# Variants of a minibinder against a Lysobacter membrane protein

The target was a membrane protein from Lysobacter.

Target sequence: MKNQIASLALLLSLGLAGPSHAAGIGDTGTVEESDGNISIEGTNIERSFVGTGGQLQIVGSNNRITVSGPLTSVTVDGAGNTVQVDSVKRVEITGAGSKVYYKSAPTKNGRPASSVTGIGSSVSKR

Starting binder sequence: SDEDREKIVLSELEILMGYAPQMSPELAIKLLDKLQKRVESYGSPRHNYLIELIKKLMNFYRKKLQ

The two are predicted to dock like this:
Amino acid sequence: MKNQIASLALLLSLGLAGPSHAAGIGDTGTVEESDGNISIEGTNIERSFVGTGGQLQIVGSNNRITVSGPLTSVTVDGAGNTVQVDSVKRVEITGAGSKVYYKSAPTKNGRPASSVTGIGSSVSKR
Amino acid sequence: SDEDREKIVLSELEILMGYAPQMSPELAIKLLDKLQKRVESYGSPRHNYLIELIKKLMNFYRKKLQ
Repeated sequence: MKNQIASLALLLSLGLAGPSHAAGIGDTGTVEESDGNISIEGTNIERSFVGTGGQLQIVGSNNRITVSGPLTSVTVDGAGNTVQVDSVKRVEITGAGSKVYYKSAPTKNGRPASSVTGIGSSVSKR
Repeated sequence: SDEDREKIVLSELEILMGYAPQMSPELAIKLLDKLQKRVESYGSPRHNYLIELIKKLMNFYRKKLQ
């Protein structure tokens, strides 16, 4: 099961891997990790991860995500999401009330390249 | 799942519309348009009523741009 394996709903139907769906991910969405990339589609998901230079994508609402270690990019699409990351090069936020906090950025000026579309949303150093 | 996605979109709309009094019509349309496209990409008839709701909300804001 090729492309559908990337879809959490399908992975859970075929797999001996199904327990992670039933056991650890909130009732309201999915969390996928592959090749250093982290993808969250959900609401009210509160999780922590270790970053290894990949991408974090969050789609949904009221998610609270913490990543230790570096990420190349963080993309947030939705409303009321909060992300805390140690290191990130690029950040994109679309939506209302979403916030990304970073400690450092591996860029010339020490800030991630950022694009914020929405009200109440921000990218801030912590 | 289609049911999970329905819940996620409804929660997102609730939060977004709570911010709506503070948004320009242009911004509201932009955010709603992006959400509409995401819901359309799910490819499920179960979500058609959400797409129609979003379209009606955007139309309300388009009239404010007049």

All structures and outcomes described here are computed predictions, plausible but not verified by measurement.

## I15M

Binder Ile15, in helix 1, rested against target Ala79. Taken on its own, I15M was predicted to disfavor binding, and the starting design remained the parent. Met15 still reached Ala79, and binder Lys7 gained a contact with target Thr28. The contacts did not explain the decline, although a flexible methionine may fit this small surface less snugly than a branched isoleucine.

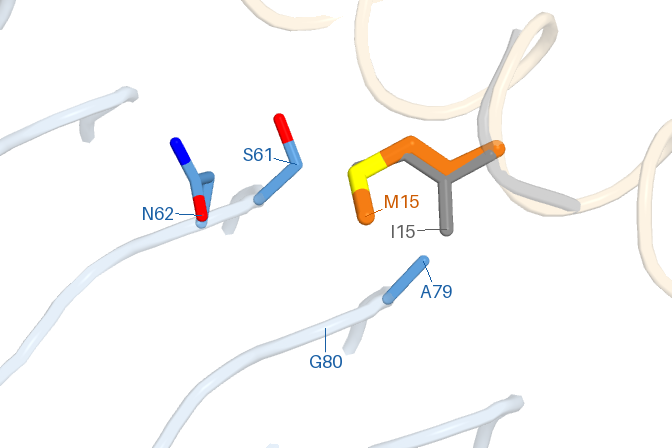
I15M near target Ser61, Asn62, Ala79 and Gly80, with the old side chain in gray, the new one in orange and target residues in blue. Here and below, any dashes link polar atoms that lie close in one sampled model; the text counts only contacts that most of the models share.

## I8L

Binder Ile8, in helix 1, lay across target Glu41, Gly42 and Thr43. The predicted result of I8L was much poorer binding, and the parent was kept. Leucine touched Glu41 and Gly42 but exchanged Thr43 for target Gly60, while binder Arg5 stopped packing against Glu41. Since leucine and isoleucine are isomers, this strand probably discriminated by side-chain shape.

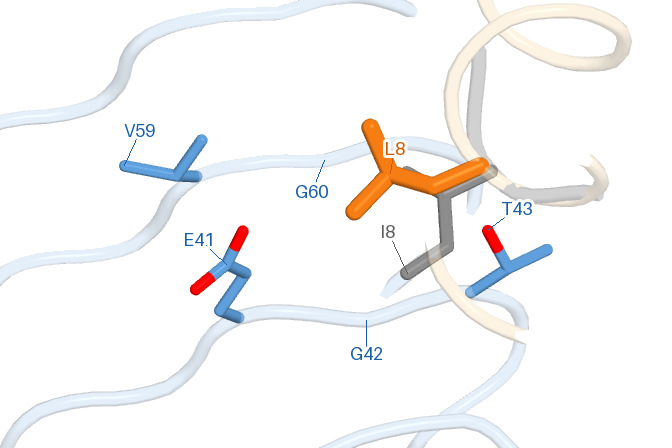
I8L beside target Glu41, Gly42, Thr43 and Gly60.

## I15R, L31F and R38G

Binder Ile15 touched target Ala79. In helix 2, Leu31 met target Gly95, and Arg38 lay against target Val59 while forming a salt bridge with Asp77. With I15R, L31F and R38G, predicted affinity was far lower than the parent's, and the edits were dropped. The binder could not be placed reliably on the target. Added charge, added bulk or the missing salt bridge could each have been responsible.

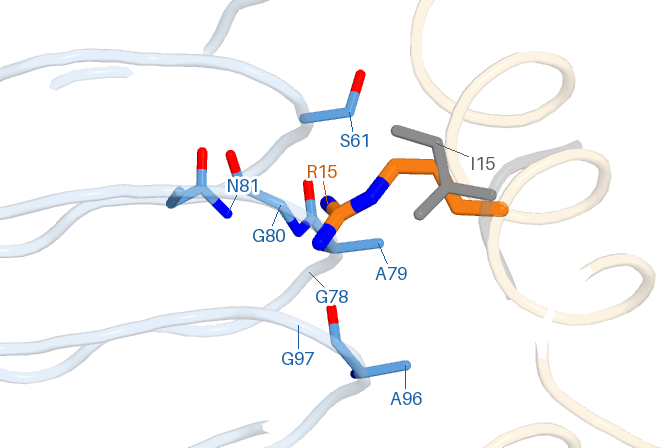
I15R superimposed on the parent's pose, near target Gly78, Ala79, Gly80 and Ala96.

## R5M, I8L and L31R

Binder Arg5, in helix 1, packed against target Glu41 and formed a salt bridge with it. Ile8 covered target Glu41 to Thr43, and Leu31 touched target Gly95. By the model's reckoning, the R5M, I8L and L31R variant was a weaker binder than the parent, which was retained. The binder sat differently, and no edited residue held a stable target contact. Losing the charge pair may have helped dislodge helix 1.

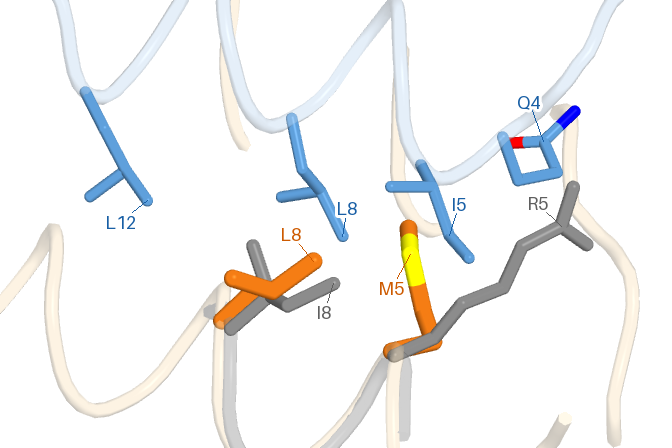
I8L and R5M with target Gln4, Ile5, Leu8 and Leu12.

## R5N, I8T and K34Y

Binder Arg5 and Ile8 engaged the target's Glu41 strand, while Lys34, in helix 2, touched target Asp77 and Thr94 and hydrogen-bonded to the latter. When the binder was modified through R5N, I8T and K34Y, its computed affinity fell sharply, and the variant was discarded. The pose again changed, leaving the new residues without lasting partners. Shorter polar side chains probably covered the strand poorly, though the tyrosine may also have contributed.

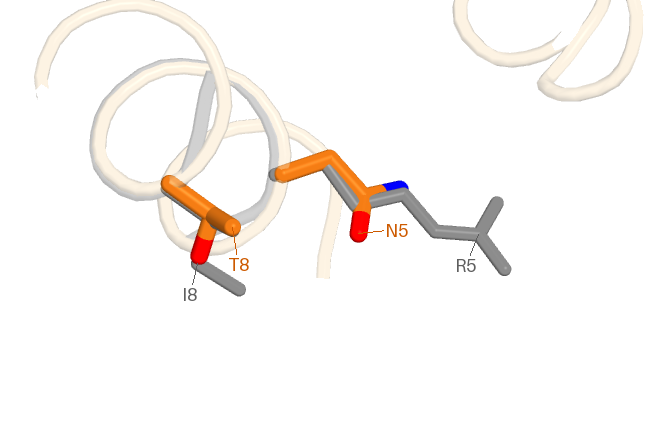
I8T and R5N, with no target residue close enough to be drawn.

## M23F

Binder Met23, in the loop after helix 1, leaned on target Ile119. In isolation, M23F appeared in the model to disfavor binding and was not adopted. Phe23 kept the Ile119 contact, and binder Leu27 also reached that residue. The added contact did not account for the outcome; a rigid ring may adapt less well than methionine to this target loop.

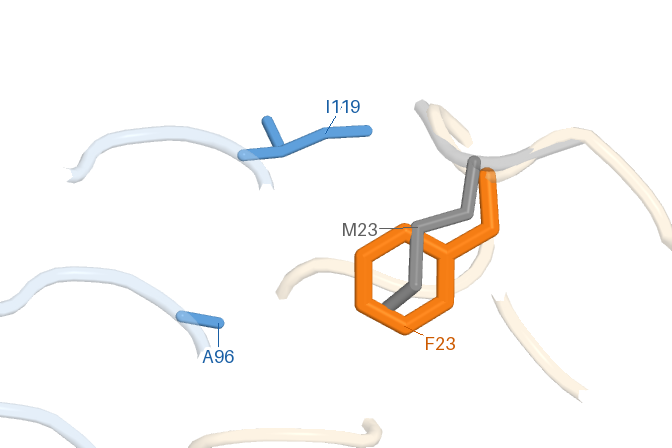
M23F beside target Ala96 and Ile119.

## R38A

Binder Arg38 lay against target Val59 and paired with Asp77. The computed verdict on R38A was far poorer binding, so arginine stayed. No dependable bound arrangement emerged. This single edit showed the importance of Arg38, probably because alanine could neither reach the valine nor balance the aspartate's charge, which also lay close to binder Glu12.

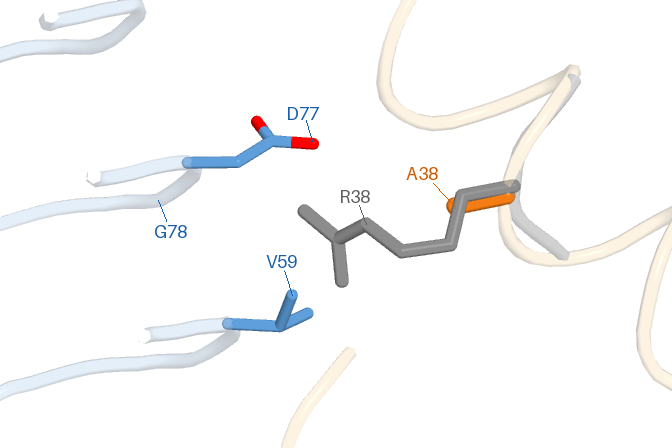
R38A superimposed on the parent's pose, with target Val59, Asp77 and Gly78.

## A28M, K30I and Y61F

Binder Lys30, in helix 2, touched target Thr117, whereas Ala28 in the same helix and Tyr61 in helix 3 had no consistent target partner. For A28M, K30I and Y61F together, modelled affinity was much lower than that of the parent, which was kept. None of the new residues engaged the target steadily. Binder Arg5 and Lys34 also lost their packing against target Glu41 and Asp77, respectively, suggesting an indirect shift in how the helices sat.

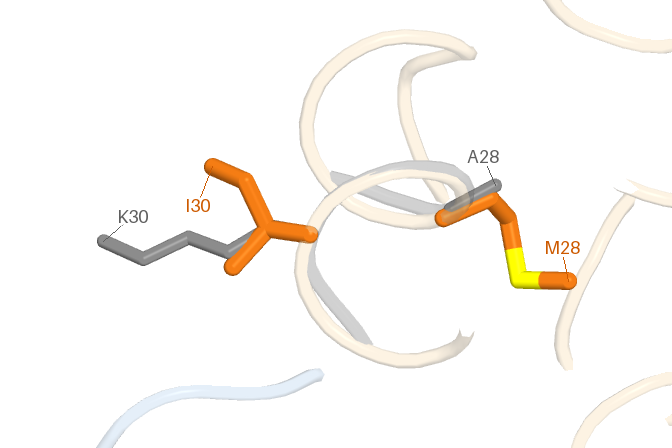
K30I and A28M, with no target residue near enough to be shown.

## L27P, K30R and K34R

Along helix 2, binder Leu27 met target Gly118, Lys30 met target Thr117, and Lys34 met target Asp77 and Thr94. The model judged the L27P, K30R and K34R variant a weaker binder than the parent, and it was set aside. Arg34 formed a salt bridge with Asp77 and still touched Thr94, but positions 27 and 30 lost their contacts, and binder Arg5 no longer packed against target Glu41. Those losses, perhaps aggravated by proline's constrained backbone, may have outweighed the new charge pair.

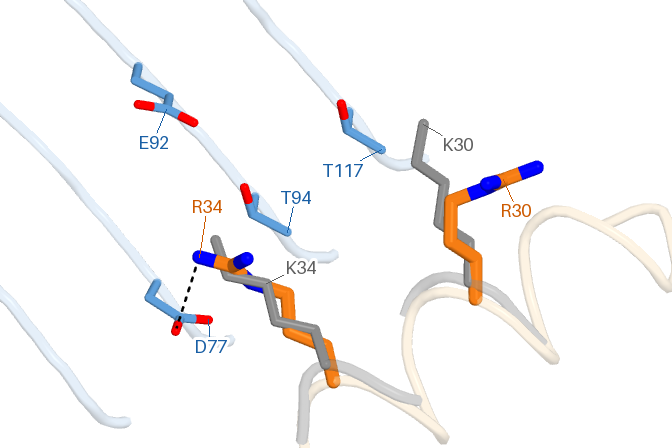
K34R and K30R near target Asp77, Glu92, Thr94 and Thr117.

## Q22E, K30I and F60W

Binder Gln22, at the end of helix 1, touched target Ile119, and Lys30 touched target Thr117. Phe60, in helix 3, made no regular target contact. Through Q22E, K30I and F60W, predicted affinity rose, and this variant became the parent.

Glu22 and Ile30 only grazed the former partners, and Trp60 found no steady one. Binder Lys34 also lost its packing with target Asp77 and its hydrogen bond to Thr94. The contacts therefore did not explain the gain, and no single edit could be credited. K30I had now appeared in both a favorable and an unfavorable combination.

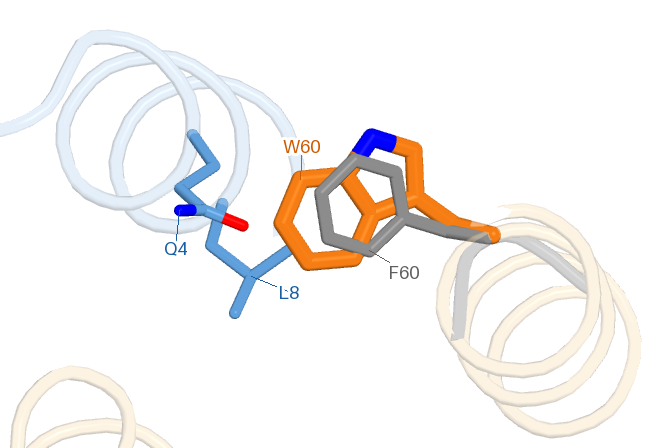
F60W with target Gln4 and Leu8.

## L10F, Y42L and L57M

In the new parent, binder Leu10, in helix 1, touched target Leu16 and His21. Tyr42, in helix 2, hydrogen-bonded to target Glu41, and Leu57, in helix 3, had no stable contact. Taken together, L10F, Y42L and L57M were predicted to disfavor binding strongly and were not carried forward. Phe10 kept only target Leu16, Leu42 scarcely reached Glu41, and Met57 picked up target Leu8. Loss of the tyrosine's hydrogen bond was a plausible cause, though it was not isolated.

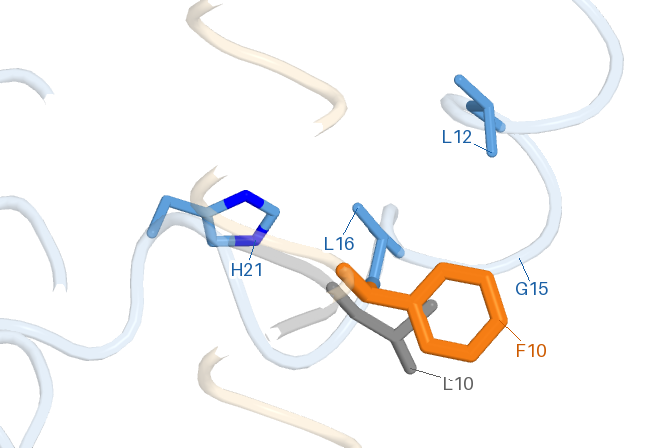
L10F near target Leu12, Gly15, Leu16 and His21.

## L16I

Binder Leu16, in helix 1, lightly brushed target Ala79 and Ala96. The predicted upshot of L16I was much poorer binding, and leucine was retained. Ile16 kept only a marginal contact with Ala96. So small a contact change hardly explained the drop; branching nearer the backbone may have disturbed the helix or its packing within the binder.

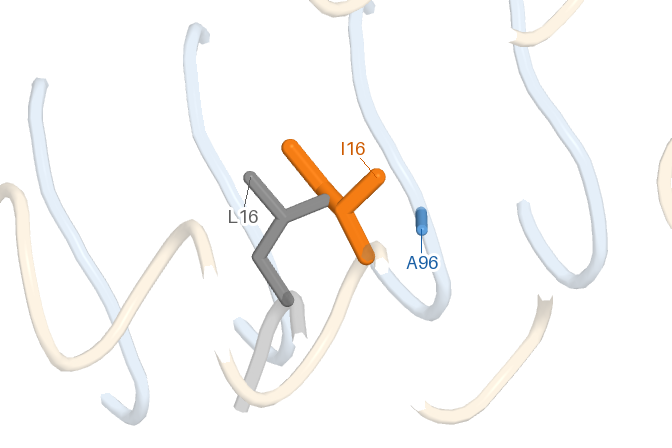
L16I beside target Ala96.

## K34H

In this parent, binder Lys34 touched only target Thr94. For variant K34H, predicted affinity was higher than the parent's, and it became the new parent. His34 packed against both Thr94 and target Asp77 and hydrogen-bonded to the aspartate. The compact ring probably positioned a hydrogen-bond donor more precisely than the mobile lysine had.

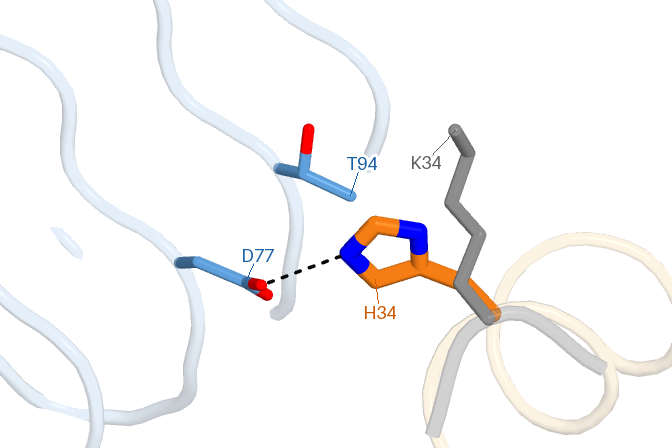
K34H with target Asp77 and Thr94.

## L13H

Binder Leu13, in helix 1, had no persistent contact with the target. According to the model, the L13H variant was a weaker binder than the parent, which stayed in place. His13 likewise found no steady partner, so the contacts offered no explanation. A polar ring may have supported the binder's fold less well than leucine.

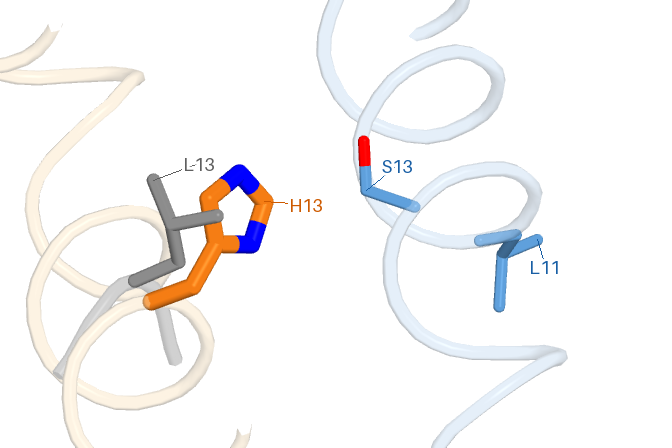
L13H with target Leu11 and Ser13.

## I15K

Binder Ile15 still rested on target Ala79. With the binder modified by I15K, its expected affinity fell steeply, and the edit was rejected. The variant had no well-defined position on the target. Together with the methionine and arginine variants, this suggested that the site preferred a compact nonpolar side chain and tolerated long, charged ones especially poorly.

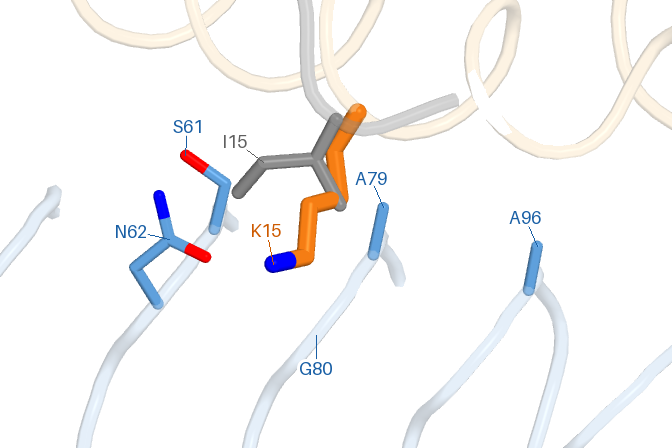
I15K near target Ser61, Asn62, Ala79 and Gly80.

## I8F, E14K and L53I

Binder Ile8 contacted target Glu41, Gly42, Thr43 and Gly60. Glu14 in helix 1 and Leu53 in helix 3 lacked steady target partners. As a group, I8F, E14K and L53I were computed to disfavor binding heavily, and the parent was kept. No trustworthy placement was obtained. Phenylalanine may have been too bulky for the close approach to these strands, although the other edits could not be excluded as causes.

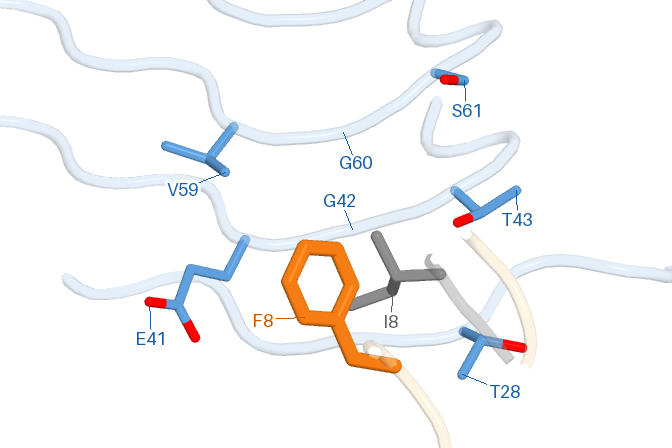
I8F among target Glu41, Gly42, Thr43, Val59 and Gly60.

## The design with Q22E, K30I, K34H and F60W

The best design overall carried Q22E, K30I, K34H and F60W and was predicted to bind far better than the starting design, with a confidently modelled interface.

Final binder sequence: SDEDREKIVLSELEILMGYAPEMSPELAIILLDHLQKRVESYGSPRHNYLIELIKKLMNWYRKKLQ

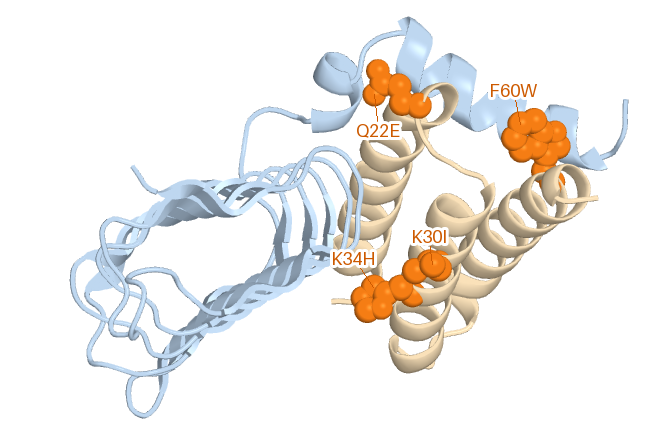
The whole final complex, with the target in pale blue, the binder in pale orange and side chains that differ from the start as orange spheres.

## What the predictions favored

The predictions favored closely fitted nonpolar side chains over the target's glycine-rich strands and loops. In binder helix 1, this meant Ile8 on target Glu41 to Thr43 and Gly60, and Ile15 on target Ala79. Binder Tyr19, Met23, Leu27 and Leu31 together covered the target stretch from Thr117 to Gly120, with methionine preferred to phenylalanine at position 23.

The target's acidic residues were best served by positive charges and hydrogen-bond donors. Glu41 paired with binder Arg5 and Tyr42, and Asp77 with binder Arg38 and His34. Single edits supported the latter pair, whereas Arg5 and Tyr42 were changed only in combinations. Binder Ser11, never edited, added a hydrogen bond to target Ser61.

The predictions argued against positive charge at binder position 15, reshaping Ile8 and truncating Arg38. They also favored keeping binder Leu13 and Leu16 despite little or no target contact. Neither a conservative substitution nor an added contact was a reliable sign of better predicted binding.